User: How does this starting nanobody sit on its target, a bacterial integron gene cassette protein?

Target: MNMQLLQDIVEREFPDIISSTVLGEVNELRIFLNDGSFMDVWLSLKLNGRYSYHWERRALDNTVYRHDNAPHLKWQSVSTFPKHYHDGSEGNVTASYISDDPEMAVREFLLFVRETVTLRNE

Starting binder: EVQLVESGGGVVQPGGSLRLSCAASGFTIRNYYLYWYRQAAGIERELIASIDDEGNAGYVDSVKGRFTISRDNSENTMYLQMNSLRAEDTGLYYCASERDLTFNSPDDDFYWGQGTLVTVSS

Structure prediction before any mutation:
């Protein structure tokens, strides 16, 4: 997967919430958001289909949101395992229905971010 | 230069116990999720136990209650205590390490050990 393609997509489609983006050294994209939070997109180069989409808000309101598919067996009861979703905190884990296609997944998660940030501002 | 080395395998009777070790060199396990996999002849490796960087463990149903994964970050080593061993536990046991997905810049995201043989026979 070409991370520069993802970078171009998010800057084009979400300029209303993104302040800047940075390509990381090992297949990682950091998306800085206008509210001071950020999203990290990571696609493994060594493990086919392994990913993490992490929205970091701990400095703002002590929350995190993350979709990932690492097979941590403590989450094996989640119906979508190994896919799982950290909803507001690391320990609050639910099913993840995010797309397996990274282009779609990043759009889906940024749409969630846009909606969440809009509701908090008003 | 980076290595995971399993030890402690051997031949044991049904109902017996073994303790496997996985020693890491060339990196520190502190920020890594750790796994045990096993591989029976003619079958793909199966994940059987996981432990996160905070020590929270998980197990597949076939080993739950019989096996215990643990880690000692100061010794840079992970363990698998295997009790009540059964013939179907026979196989090669591999440790693996995976970088914690919450860090922004993983250098190498996954390492495998070479395997240690466990044979359960009467």

Expert: The structures and outcomes here are all computed, not measured. Numbering runs sequentially along each chain, with no antibody scheme.

The binder covers two patches. Its Y33, Y35, L47, S50, D52, Y59 and V60 meet the target loop from P71 to Q76. Its CDR3 lies against target W42, S44 and L47, with salt bridges from binder E98 to target R50 and binder D108 to target K46. This design is the reference until a mutant outranks it.

User: What does Y33R/S50L do?

Expert: Binder Y33 rests on target H72, while S50 touches target L73 and hydrogen-bonds to its backbone. The pair is expected to hurt. R33 bonds to H72 but lies near target R50, L50 loses the backbone bond, and the binder shifts. Charge repulsion or the lost bond could be responsible.

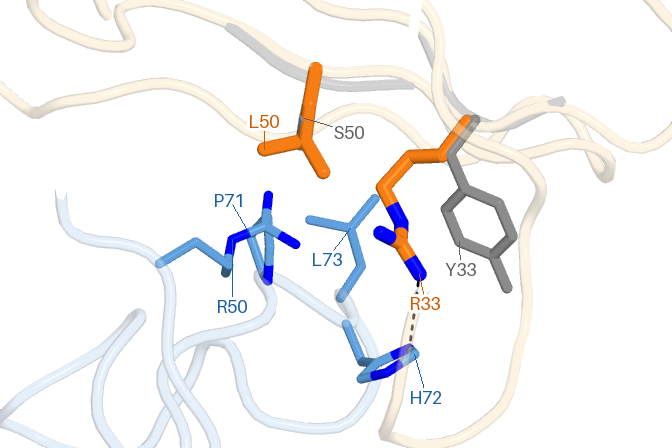
Y33R/S50L near target R50 and P71 to L73, with old side chains gray, new ones orange and target residues blue. These views use one predicted model apiece and draw its polar contacts as dashes; the description keeps to bonds found in a majority of the models.

User: And Y35V/D109L?

Expert: Binder Y35 contacts target P71 and bonds to H72, while D109 contacts target W42 and bonds to S44. This mutant is predicted to diminish binding. Neither replacement keeps a steady contact, probably because valine is too short and neither side chain can hydrogen-bond.

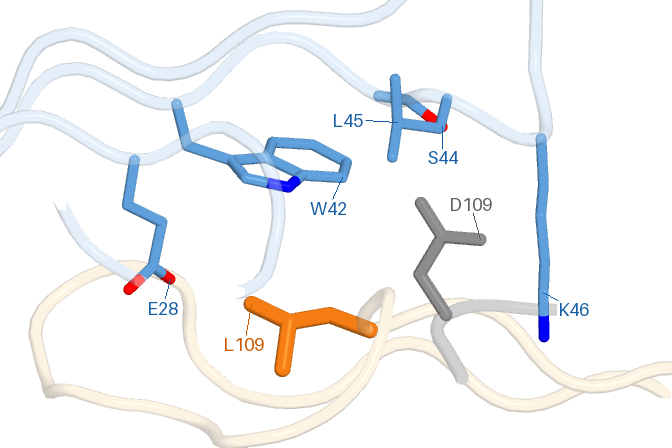
D109L beside target W42, S44 and K46.

User: What about T102G?

Expert: Binder T102 only grazes target R66 and E90. Predicted binding is about the same, so the reference stays. Glycine still brushes R66, suggesting that the threonine side chain adds little.

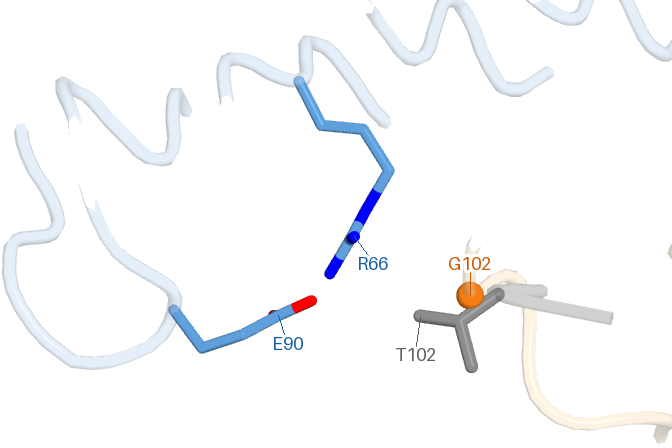
T102G near target R66 and E90.

User: How does S105Y fare?

Expert: Binder S105 has only a faint contact with target E28. The mutant is expected to be a weaker binder. Tyrosine makes the same marginal contact, so the contacts don't explain the result.

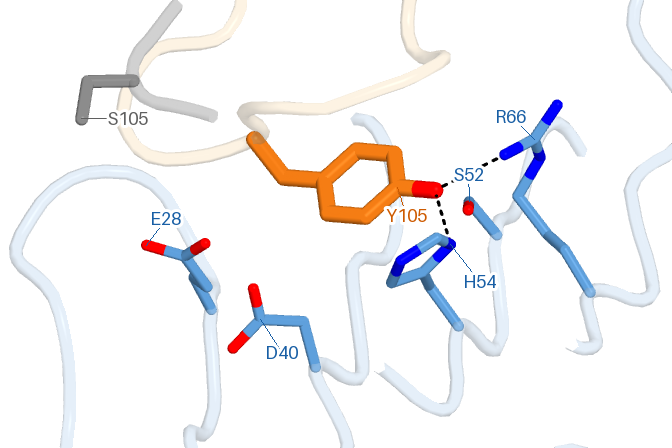
S105Y with target E28, D40 and H54.

User: What happens with N56D?

Expert: Binder N56, in CDR2, just reaches target K74. The change is expected to make little difference and isn't kept. Aspartate forms a salt bridge with K74, but the cost of drawing two charges out of water may offset their attraction.

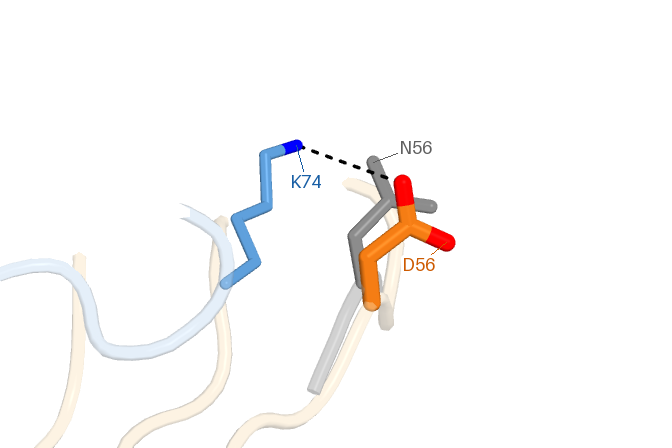
N56D beside target K74.

User: And S50G/G58R/Y59R?

Expert: Binder S50 bonds to the target L73 backbone, G58 skims target L73 and K74, and the Y59 backbone bonds to target Q76. Together the changes are predicted to diminish binding sharply. No reliable pose emerges. Losing the serine hydroxyl or adding bulky positive charges near K74 might be to blame.

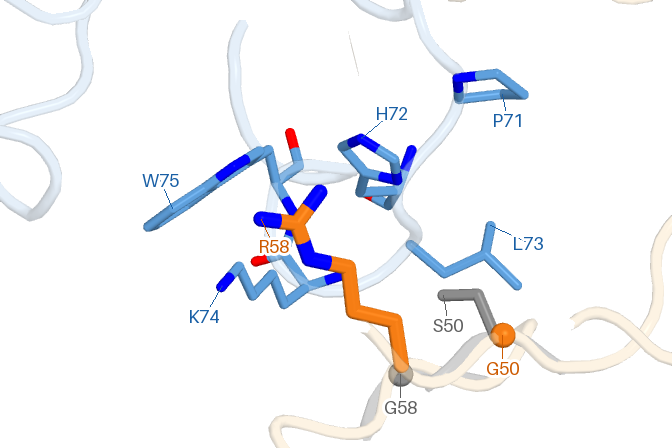
S50G/G58R overlaid on the reference pose, beside target P71 to W75.

User: What does S50T do alone?

Expert: Binder S50 holds target L73 through packing and that backbone bond. Threonine is expected to help, and this mutant becomes the reference. T50 keeps both interactions and also touches target H72, although binder Y35 loses its bond to H72. The added methyl group probably fills space while the hydroxyl stays engaged.

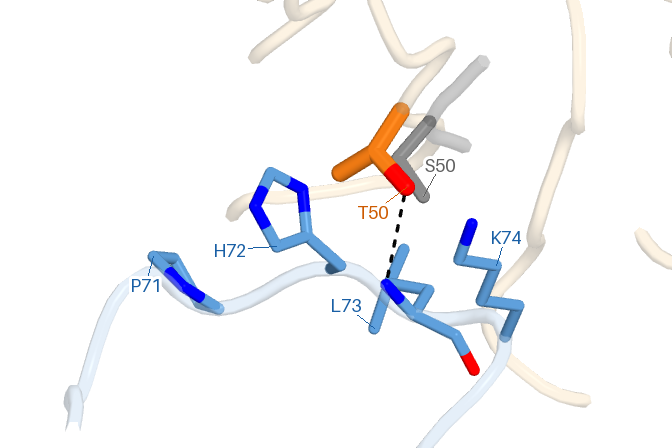
S50T against target H72 and L73.

User: How about T50S/L101F?

Expert: In the reference, binder T50 touches target H72 and L73, and L101 now leans on target S52. A weaker binder is expected. F101 reaches target W42 as well as S52, but S50 gives up H72. Undoing the threonine is the likely cause, though the phenylalanine's effect isn't isolated.

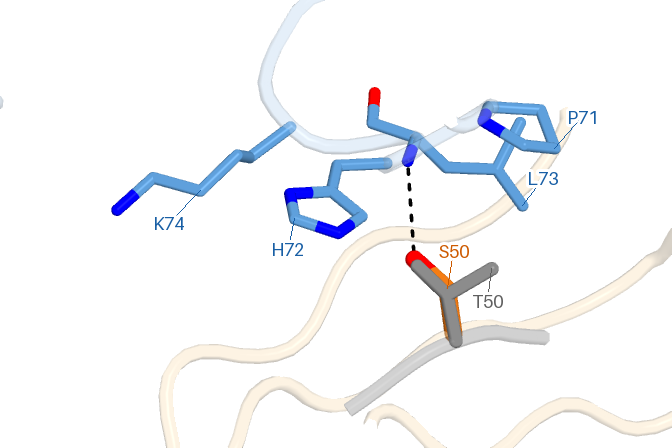
T50S against target H72 and L73.

User: And N56D/D100I/L101F?

Expert: Binder N56 now rests on target K74 and L101 on target S52, while D100 has no stable partner. The combination is predicted to boost binding, and all three changes join the reference. D56 adds a salt bridge to K74, F101 lies across target E28, D40 and W42, and I100 still lacks a steady contact. Broader packing on the strands may contribute, but no single change can take the credit.

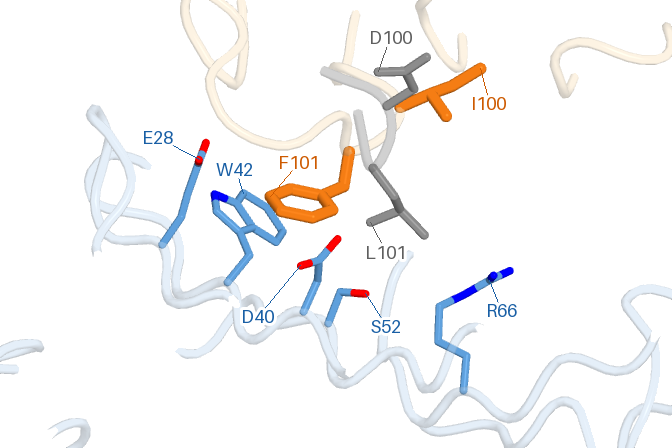
D100I/L101F near target E28, D40, W42 and S52.

User: What does D56P/F103Y do?

Expert: Binder D56 pairs with target K74, and F103 nestles among target V22, G24, E28, L29, R30 and D40. These changes are expected to hurt. Proline touches K74 without the salt bridge, and Y103 retains only R30. Its extra hydroxyl may fit poorly where the plain ring sits, though the proline could also matter.

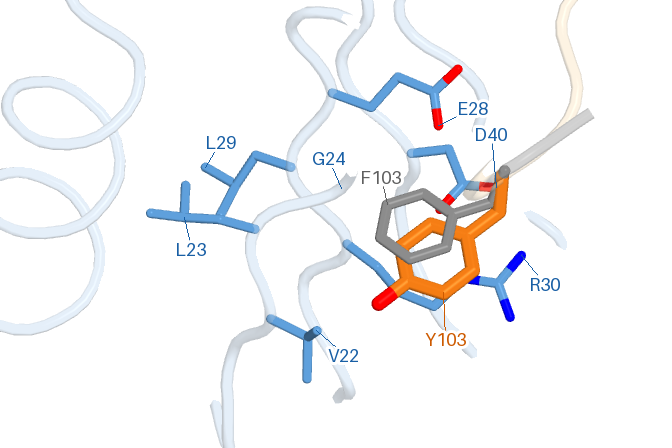
F103Y among target V22, G24, E28, L29, R30 and D40.

User: What about R99Q/F103G?

Expert: Binder R99 forms a salt bridge with target E28, beside the strand surface that F103 covers. The pair is predicted to diminish binding. Q99 has no lasting contact, and G103 makes only a backbone bond to target R30. Binder N104 also loses its bonds to target E25 and E28, so the ring, the charge or both may hold CDR3 in place.

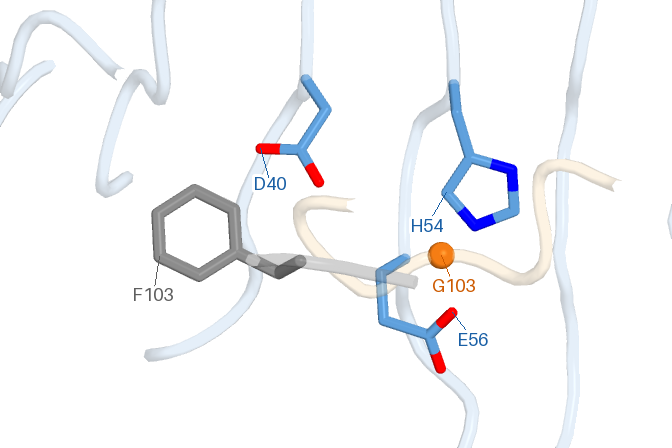
F103G with target D40, H54 and E56.

User: And G58E/F103S/F110H?

Expert: Binder G58 skirts target L73 and K74, F103 covers the strands, and F110 touches target L47 while its backbone bonds to target K46. This is expected to be a much weaker binder. Its placement is too uncertain to read contacts from. Making two hydrophobic contacts polar plausibly costs packing, and glutamate may crowd the target loop.

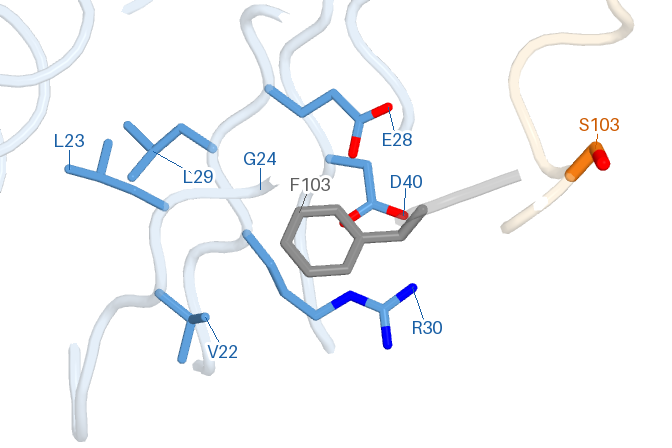
F103S overlaid on the reference pose, near target V22 to G24 and E28 to R30.

User: How does D108Q/D109F compare?

Expert: Binder D108 pairs with target K46, and D109 touches and hydrogen-bonds to target W42. Predicted binding is essentially unchanged, and the reference stands. Q108 lets go of K46, while F109 lies against target W42 and L47. New packing may compensate for the lost polar interactions.

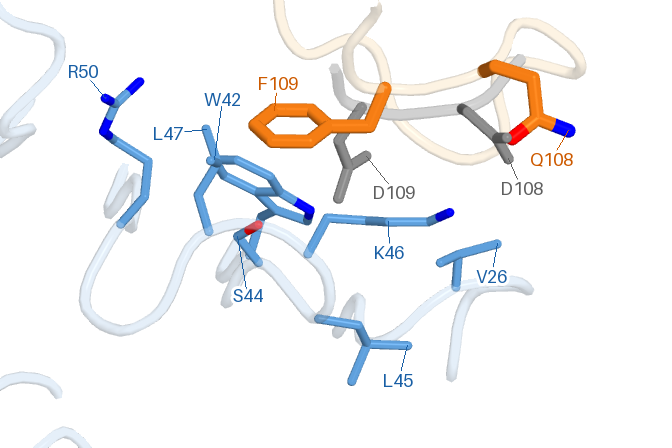
D108Q/D109F near target W42, K46 and L47.

User: What happens with T50I/G58A/F101N?

Expert: Binder T50 grips target H72 and L73, G58 lightly meets the same loop, and F101 covers target E28, D40 and W42. The changes are expected to hurt badly. The binder adopts a different pose, with I50 and A58 touching L73, the bond from position 50 gone and N101 disengaged. Isoleucine branches like threonine but lacks its hydroxyl, which may matter alongside the other two changes.

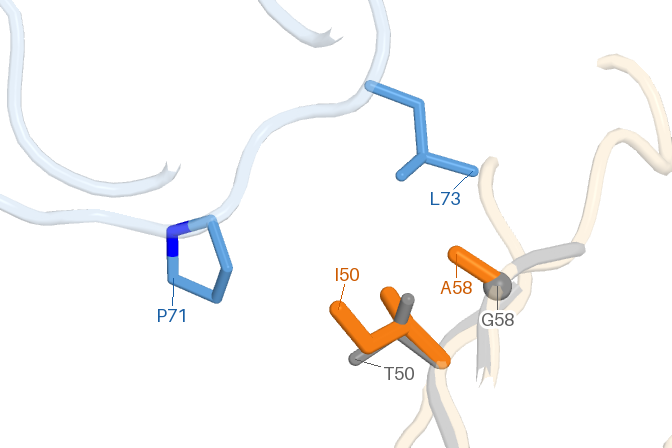
T50I/G58A beside target P71 and L73.

User: And F101V/N104G?

Expert: Binder F101 sits on target E28, D40 and W42, while N104 bonds to the target E25 backbone and, through its own backbone, to E28. This mutant is expected to be a stronger binder and becomes the reference. V101 still touches E28 and W42, and G104 keeps the bond to E28. Binder F103 gains contact with target L23 and a backbone bond to E28, although R99 loses its salt bridge there. A smaller side chain and a flexible glycine may let CDR3 settle closer to the strands.

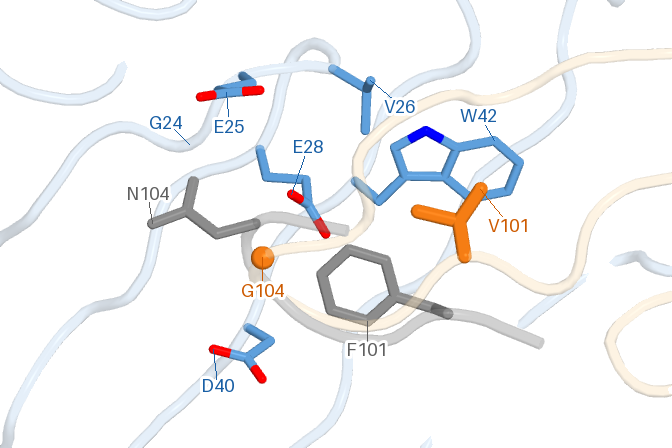
F101V/N104G near target E25, E28, D40 and W42.

User: Which design ranks highest overall?

Expert: That one, which carries S50T/N56D/D100I/L101V/N104G relative to the start. It is expected to be a far stronger binder, with a confidently modelled interface.

Its sequence: EVQLVESGGGVVQPGGSLRLSCAASGFTIRNYYLYWYRQAAGIERELIATIDDEGDAGYVDSVKGRFTISRDNSENTMYLQMNSLRAEDTGLYYCASERIVTFGSPDDDFYWGQGTLVTVSS

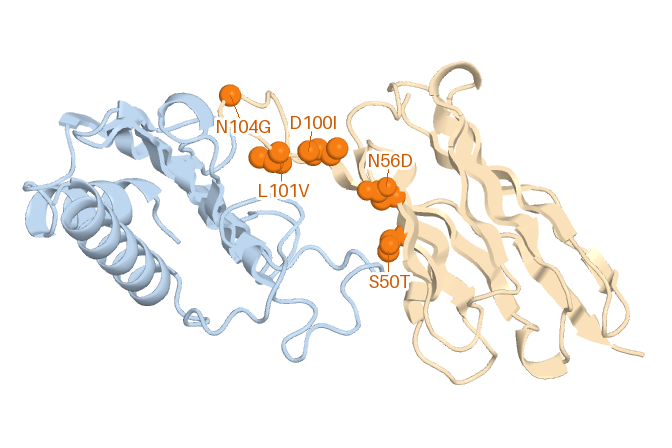
The whole complex, with the target pale blue, the binder pale orange and side chains that differ from the start as orange spheres.

User: So what does this target want from a binder?

Expert: At the target's H72 and L73, the predictions favor threonine at binder position 50, which supplies both a hydroxyl and compact packing. It is the only predicted gain traced to a single change. Binder Y33, L47 and V60 add aromatic and hydrophobic contacts around it. Aspartate at 56 complements target K74, though it is neutral alone.

On the target strands, they favor phenylalanine at binder 103 and a hydrophobic residue at 101, best as valine paired with glycine at 104. Acidic binder E98, D108 and D109 face target R50 and K46, although the latter two can be traded for packing, and binder F110 covers target L47.

The predictions disfavor losing the hydroxyl at binder 50, enlarging G58, replacing F103, making 101 polar or placing a positive charge near target R50. Those cautions come from combined changes and remain tentative, whereas tyrosine at binder 105 is expected to hurt by itself.